Researcher: The target is tRNA_anti-like from Desulfovibrionaceae, and the binder is a 63-residue minibinder.
Target sequence: MPNIVKAEEFHLVDPMGRLRSKIYISNEGKVIADVYDSTGQLNNRVDLQKKIQSGPTAHQNVAPHKKETLGAWHARIANEVKLTQSKLHVGSYKLYIDFVENNTMASGKYQNEVIEVSGEIVDVSTKGFGDLHVGLKGISNFTAEVICHFTEDQIPVVSNLKPGVKVRIKGKCTEYVNKRVKIWGCQLL
Starting binder: MRYKLVVRLSGGYILEASGSSKKSLKNRFEQLKEALKDYPYNPMFDSLYQMIKEAKVEIEEER

The predicted pose of the binder on its target:
């Protein structure tokens, strides 16, 4: 599915490729943020120009999901990766192109498999809303298209990596969303 | 011709937008920064502002 962004509407996308917020100008000229939960449901709509009293009500009135947190899920995946022999080894360009050319076939080959991916680093992220990641080059000159997520305990390892370096990473390929292949539970090899 | 604005954020988050004008995209990005700067406390948006307030923005042609 193409990543369709309405004109001058900002999309905040999480490490799993999920849309977490849309930020746009309303017909009345106000800056509005729609906030989505991890299941894609609209969770809150906020006028960013309006003062909001600090308080638990806006945050506590959202019904808790029974779902595993992203952190707990990621830790479980990382342990699985440690204990699983990789199925195959693939270049990040090839991996990305396989999904682009035939998502169904690539999903059958890669999705939910522990694999090794080699490629050139395009970016490294060590802070933010989610976990660490190393982005590997697919075909874009501007954005990484193979996203390798590391658990927070690996900050020292990931912090030493730089764009332009070629690496080999072991992880579980979980999905292809928003033109990005997501690999989780990663370990630098 | 369409253009894509991309800002890479910590933790693997990405902020992106598309439009038909580089100038318009840049102006909207500045509007976003101003809106977030003045927004009352919210952990998500405060963190977003801190990451983008000095960010270099890359705009590319979208095929």
């Amino acid at each position: 599915m193409p990543n369709i962004v309405k004109a001058e509407e900002f999309h905040l996308v999480d490490p799993m490729g999920r849309l977490r917020s849309k930020i746009y100008i309303s017909n009345e000229g106000k800056v509005i943020a729609d906030v989505y939960d991890s299941t894609g449901q609209l969770n809150n709509r906020v006028d960013l120009q309006k003062k909001i009293q600090s308080g638990p009500t806006a945050h506590q009135n959202v019904a808790p999901h029974k779902k595993e947190t992203l952190g707990a899920w990621h830790a479980r995946i990382a342990n699985e990766v440690k204990l699983t022999q990789s199925k195959l080894h693939v270049g990040s360009y090839k991996l990305y192109i396989d999904f682009v050319e035939n998502n169904t076939m690539a999903s059958g080959k890669y999705q939910n498999e522990v694999i090794e991916v080699s490629g050139e680093i395009v970016d490294v992220s060590t802070k933010g809303f989610g976990d660490l990641h190393v982005g590997l080059k697919g075909i874009s000159n501007f954005t990484a298209e193979v996203i390798c997520h590391f658990t927070e305990d690996q900050i020292p390892v990931v912090s030493n990596l730089k764009p332009g370096v070629k690496v080999r990473i072991k992880g579980k390929c979980t999905e292809y969303v928003n033109k990005r292949v997501k690999i989780w539970g990663c370990q630098l090899l | 011709m369409r253009y894509k604005l991309v800002v890479r954020l910590s933790g693997g988050y990405i902020l992106e937008a598309s439009g038909s004008s580089k100038k318009s995209l840049k102006n909207r990005f500045e509007q976003l920064k101003e809106a977030l700067k003045d927004y009352p406390y919210n952990p998500m948006f405060d963190s977003l502002y801190q990451m983008i307030k000095e960010a270099k923005v890359e705009i590319e042609e979208e095929r």

Modeller: Nothing here has been measured in a lab: the structures are predicted, and each effect is called from how a structure prediction model scores the interface.

Researcher: Take asparagine in place of Asp38, on the binder's first helix. Would that variant be preferred over the starting design for engaging the target?

Modeller: No; neither is predicted to bind better. Asp38 has no steady target contact, and Asn38 only grazes the target's Lys66. Removing a charge probably matters little where the side chain has no real partner. The starting design stays the running best.

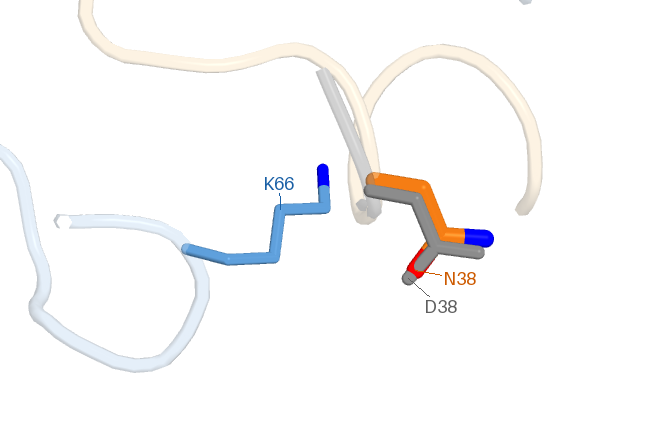
Close-up of asparagine in place of Asp38 near target Lys66, with the old side chain gray, the new one orange and the target blue. Each close-up shows one of several predicted models, with close polar atoms joined by dashes; the text counts only contacts that most of the models share.

Researcher: Next, a double change: lysine in place of Arg28, on helix 1, and leucine in place of Tyr39, in the loop after it. Is it correct to say that this variant outperforms the running best?

Modeller: Incorrect; predicted performance is on par. Arg28 packs against the target's Glu8, Phe10 and Ile25 and forms a salt bridge with Glu8, while Lys28 keeps only Phe10. Tyr39 covers Val46 and Leu48; Leu39 keeps only Leu48. The pose also shifts, and binder residues Ser18, Leu25 and Ala35 each lose a contact. The contacts don't explain why so many losses leave the ranking level. Neither change is kept.

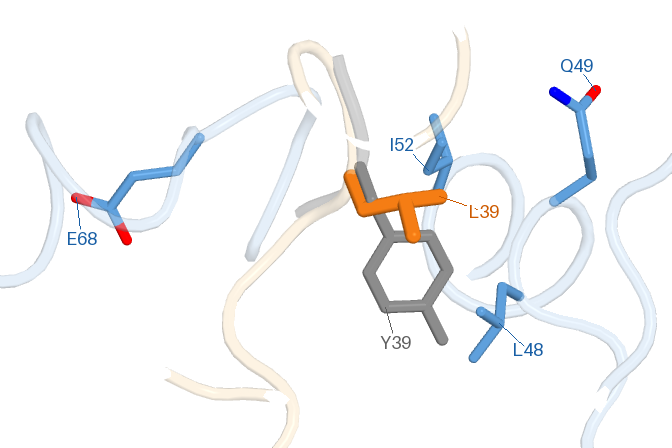
Close-up of leucine in place of Tyr39, with target residues Leu48, Gln49, Ile52 and Glu68.

Researcher: What about lysine in place of Ser18, on strand 2? Does it weaken or strengthen the binder's grip?

Modeller: It strengthens it, by prediction. In the running best, the backbone of Ser18 hydrogen-bonds with the backbone of the target's Glu8. In the variant that bond is no longer seen, and Lys18 lies loosely by Glu8 and Glu9. Ala35 and Pro40 also lose contacts as the pose shifts. A positive charge near two acidic residues may be what helps, though the contacts alone don't show it. Lys18 is carried forward.

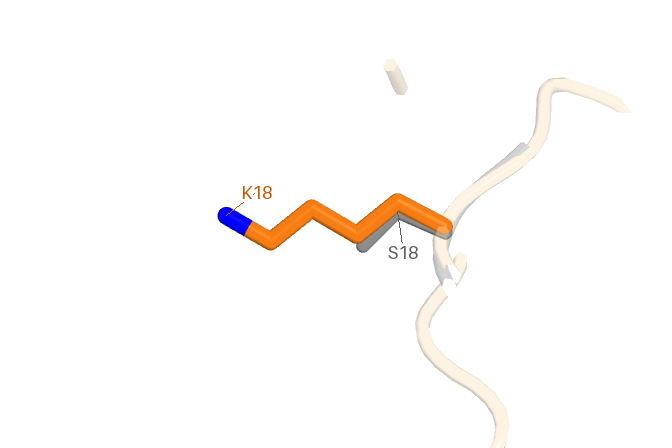
Close-up of lysine in place of Ser18, where no target residue is close enough to be drawn.

Researcher: Glycine in place of Ala35, on the face of helix 1 near the target's Leu48: any binding penalty?

Modeller: Yes, a predicted penalty. Ala35 packs on Leu48, whereas Gly35 only brushes Val31, Leu48 and Gln49. Tyr39 picks up Lys51 in the shifted pose, but that doesn't rescue the ranking. The likely reason is that glycine has no side chain to offer this largely hydrophobic spot. Ala35 stays.

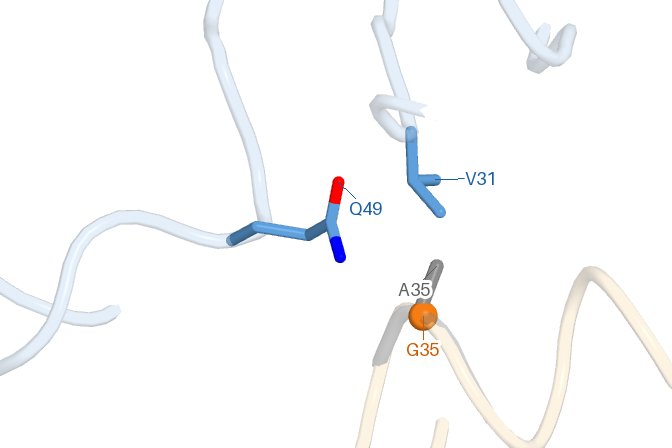
Close-up of glycine in place of Ala35, with target residues Val31 and Gln49.

Researcher: Now two changes on strand 2: leucine in place of Tyr13 and asparagine in place of Gly19. Would this variant be preferred over the running best?

Modeller: No, the running best is predicted to bind better. Tyr13 packs on the target's Leu12, Asp14, Pro15 and Phe129; Leu13 keeps only Asp14 and Phe129. Asn19 does gain a hydrogen bond to Glu8, and Ala35 and Pro40 gain contacts, while Leu25 loses its own. Leucine's smaller, non-aromatic side chain may cover too little, but the paired changes can't be separated. Both are dropped.

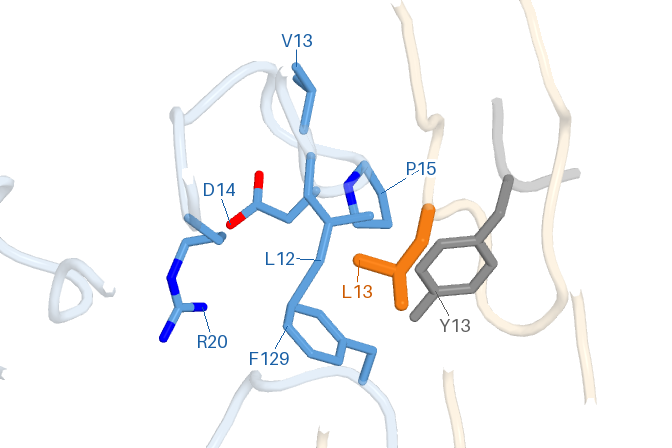
Close-up of leucine in place of Tyr13, with target residues Leu12, Val13, Asp14, Pro15, Arg20 and Phe129.

Researcher: Is it correct to say that valine in place of Ser21, in the loop before helix 1, outperforms the running best?

Modeller: Incorrect; the two are predicted to be on par. Ser21 just grazes the target's Glu8, and Val21 has no steady contact at all. With so little at stake there, a neutral result is unsurprising. Ser21 stays.

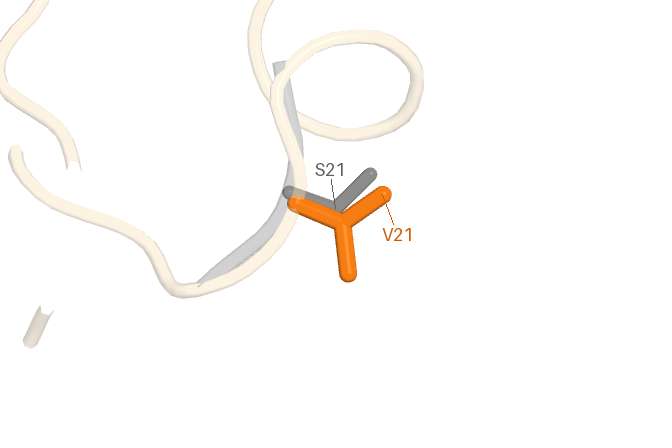
Close-up of valine in place of Ser21, where no target residue is close enough to be drawn.

Researcher: Consider lysine in place of Leu9, on strand 1, together with methionine in place of Leu15, on strand 2. Weaker or stronger grip?

Modeller: Much weaker, by prediction. Leu9 lightly touches the target's Leu12, and Leu15 packs on Phe10 and Leu12. The variant's pose is too uncertain for its contacts to be read. A charged lysine beside a hydrophobic patch could be to blame, but the methionine can't be cleared. The running best is unchanged.

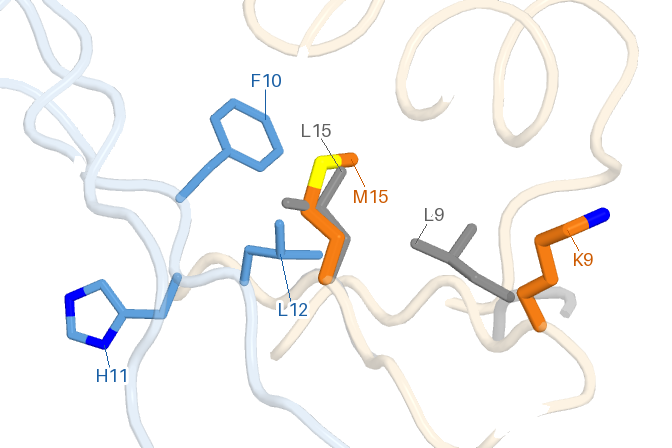
Close-up of methionine in place of Leu15 and lysine in place of Leu9, with target residues Phe10, His11 and Leu12.

Researcher: Any binding penalty from tyrosine in place of Arg28 combined with histidine in place of Asp38, both on helix 1?

Modeller: Yes, a predicted penalty. Tyr28 packs on the target's Glu8, Phe10 and Ile25, so contact is not lacking, but Arg28's salt bridge with Glu8 is gone. Residue 38 has no steady contact either way. Gln31 gains Ile25, and Ala35 trades Leu48 for Val31. Losing the positive charge beside Glu8 may be the cost; the earlier Lys28, which held its ranking, kept that charge. Still, the changes came together, and neither is kept.

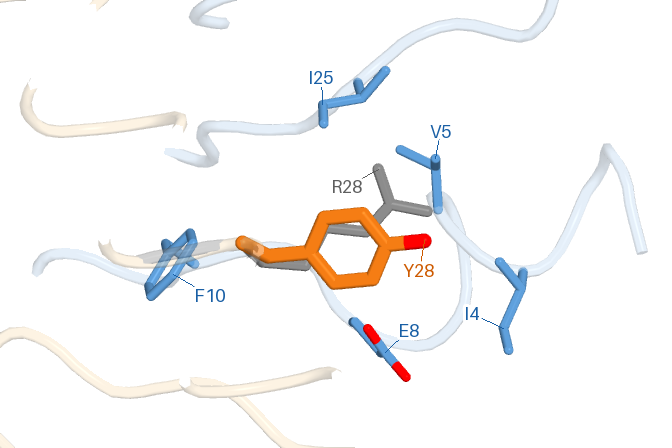
Close-up of tyrosine in place of Arg28, with target residues Ile4, Val5, Glu8, Phe10 and Ile25.

Researcher: Would glutamate in place of Asp38 be preferred over the running best?

Modeller: No; neither is predicted to bind better. Glu38 only skims the target's Lys67, where Asp38 has no steady contact. Ala35 gains Val31 as the pose shifts. The charge is the same and the new contact is faint, which fits a level result. Asp38 stays.

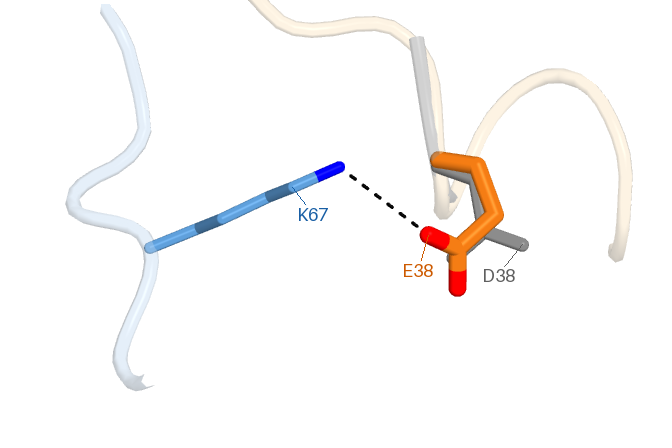
Close-up of glutamate in place of Asp38, with target residue Lys67.

Researcher: Is it correct to say that phenylalanine in place of Leu25, early in helix 1, outperforms the running best?

Modeller: Incorrect; it is predicted to underperform. Both side chains pack on the target's Glu8, and Ser47 even gains contact with Phe129. The contacts don't explain the drop. Leu25 stays.

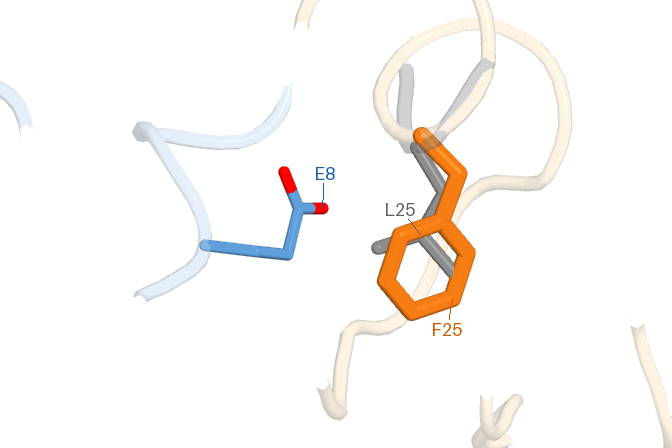
Close-up of phenylalanine in place of Leu25, with target residue Glu8.

Researcher: Asparagine in place of Ser24 and tryptophan in place of Gln31, both on helix 1: does the pair weaken or strengthen the grip?

Modeller: Neither; the predicted grip is essentially unchanged. Ser24 hydrogen-bonds to the target's Glu8, while Asn24 only grazes it. Gln31 has faint contacts, whereas Trp31 packs on Phe10, Ile25 and Val31. Phe45 gains Ile23 and Ala35 loses Leu48. Gains and losses may cancel, though the pair can't be untangled. Neither change is kept.

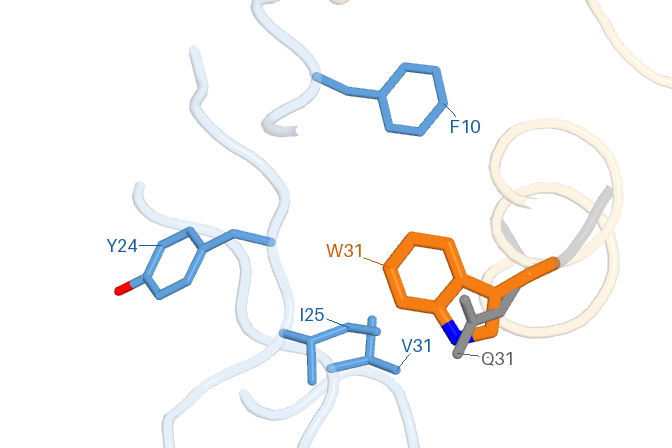
Close-up of tryptophan in place of Gln31, with target residues Phe10, Tyr24, Ile25 and Val31.

Researcher: Back at the strand 2 end: asparagine in place of Gly11, in the loop, and tryptophan in place of Tyr13. Any binding penalty?

Modeller: None; the pair is a predicted bonus. Tyr13 already covers the target's Leu12, Asp14, Pro15 and Phe129. Trp13 keeps those, adds Val13, Arg20 and Gly128, and its side chain hydrogen-bonds to the backbone of Lys127. Asn11 packs on Phe129, where Gly11 only grazed Pro15. On helix 2, Asp46 gains Leu70 and Ser47 gains Phe129 and Gly130, while Ala35 loses Leu48. A larger aromatic surface probably helps, but Asn11 may share the credit. Both changes are carried forward.

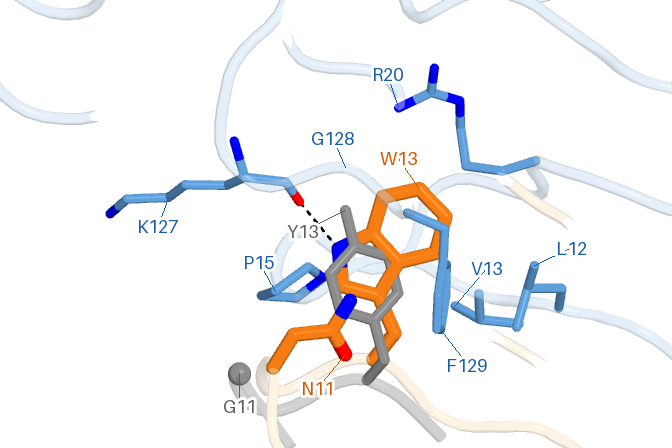
Close-up of tryptophan in place of Tyr13 and asparagine in place of Gly11, with target residues Leu12, Val13, Pro15, Arg20, Lys127, Gly128 and Phe129.

Researcher: Would a variant with glutamine in place of Leu15, on strand 2, and tyrosine in place of Asp46, on helix 2, be preferred over the running best?

Modeller: No, the running best is predicted to bind far better. Leu15 packs on the target's Phe10 and Leu12; Gln15 keeps only Phe10. Asp46 touches Thr69 and Leu70 and hydrogen-bonds to Leu70's backbone, while Tyr46 packs on Gly71 instead. Glu16 and Tyr41 gain contacts, and Pro43 loses Trp184. A polar side chain between hydrophobic residues is a plausible cause, but Tyr46 could contribute. Both are dropped.

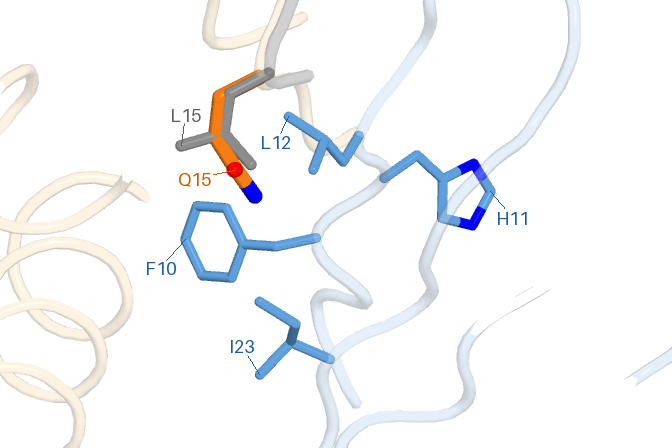
Close-up of glutamine in place of Leu15, with target residues Phe10, His11, Leu12 and Ile23.

Researcher: Is it correct to say that lysine in place of Leu36, on helix 1, outperforms the running best?

Modeller: Incorrect; it is predicted to underperform. Leu36 packs on the target's Leu48, which Lys36 hardly reaches. Lys18, Leu32 and Ser47 each lose a contact too. A charged side chain is likely a poor match for a leucine. Leu36 stays.

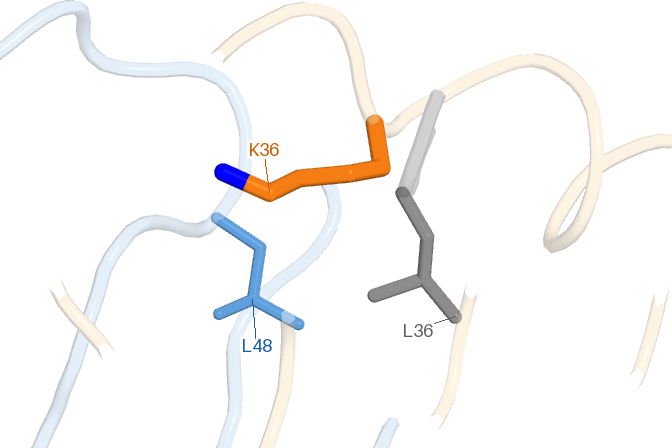
Close-up of lysine in place of Leu36, with target residue Leu48.

Researcher: The running best has changed since asparagine in place of Asp38 was first considered. Does it weaken or strengthen the grip now?

Modeller: Neither; the predicted grip is again essentially unchanged. Asp38 grazes the target's Lys67, and Asn38 has no steady contact. Ala35 gains Leu48 while Asp46 loses Leu70. The site still seems too loosely engaged to matter. Asp38 stays.

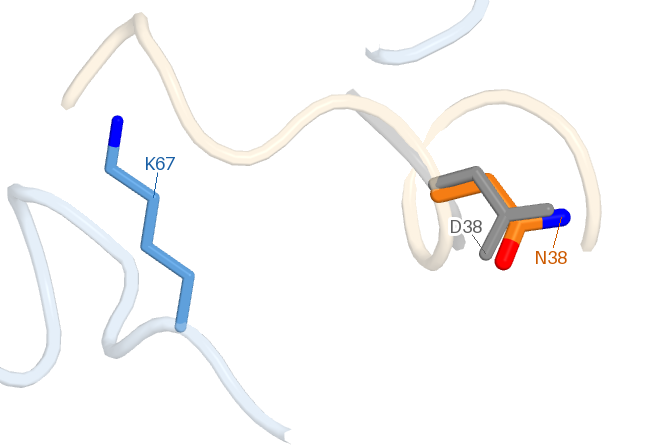
Close-up of asparagine in place of Asp38, with target residue Lys67.

Researcher: Any binding penalty from leucine in place of Ala35, on helix 1, with phenylalanine in place of Met44, on helix 2?

Modeller: None; it's a predicted bonus. Ala35 only skims the target's Val31 and Leu48, whereas Leu35 packs on both and on Gln49. Met44 packs on Leu12, Val35 and Phe129; Phe44 keeps the first two and swaps Phe129 for Ser21. Trp13 loses Gly128. Larger hydrophobic side chains probably fill the site better, though the two shares can't be split. Both are carried forward.

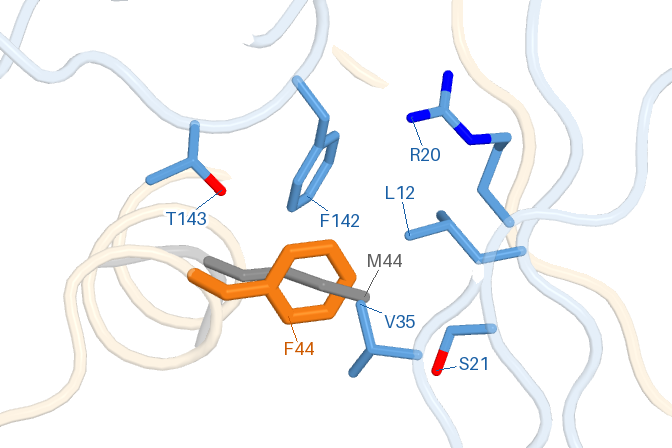
Close-up of phenylalanine in place of Met44, with target residues Leu12, Arg20, Ser21, Val35, Phe142 and Thr143.

Researcher: Would glutamate in place of Ser47, on helix 2, be preferred over the running best?

Modeller: No; neither is predicted to bind better. Ser47 has no steady contact, while Glu47 packs on the target's Phe129. A charged side chain may gain little from an aromatic neighbour. Ser47 stays.

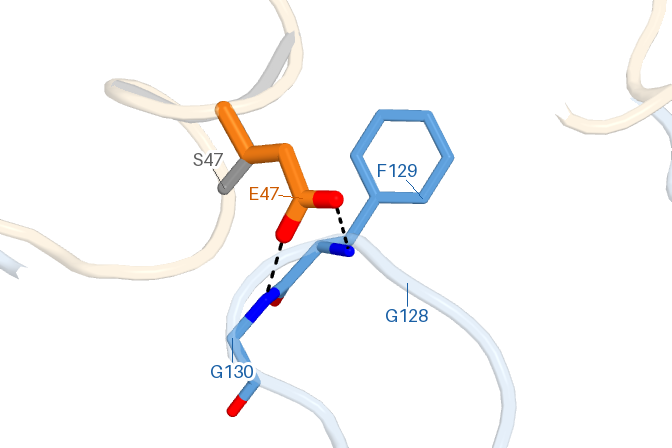
Close-up of glutamate in place of Ser47, with target residues Gly128, Phe129 and Gly130.

Researcher: Which design stands as the overall best?

Modeller: The one carrying Asn11, Trp13, Lys18, Leu35 and Phe44, which is predicted to bind far better than the start.
Final binder: MRYKLVVRLSNGWILEAKGSSKKSLKNRFEQLKELLKDYPYNPFFDSLYQMIKEAKVEIEEER

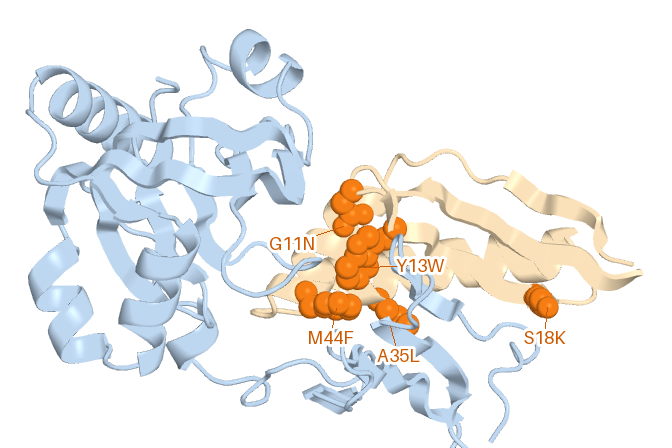
The whole final complex, target pale blue and binder pale orange, with the side chains that differ from the start as orange spheres.

Researcher: So what does this target want from a binder?

Modeller: The predictions favor a strand paired with the target's own edge, plus two helices with hydrophobic faces. In the final model, the backbones of Ile14, Glu16 and Lys18 hydrogen-bond with target residues Val13, His11 and Glu8. Position 13 favors a large aromatic: tryptophan fared better than tyrosine, and leucine worse, though each came with a partner change. Position 15 seems to need leucine against Phe10 and Leu12, since both variants that replaced it fell far behind, again with partners.

On the helices, position 35 wants hydrophobic bulk near Val31 and Leu48: glycine alone hurt, and leucine came with a gain shared with Phe44. Leu36 should stay hydrophobic, and Leu25 is best left alone. Near Glu8 and Glu9, positive charge looks useful: Lys18 helped by itself, and position 28 tolerated lysine but not, in a paired change, tyrosine.

Avoid polar or charged side chains facing the hydrophobic patch, and expect little from positions 21, 38 and 47, where single changes made no clear difference.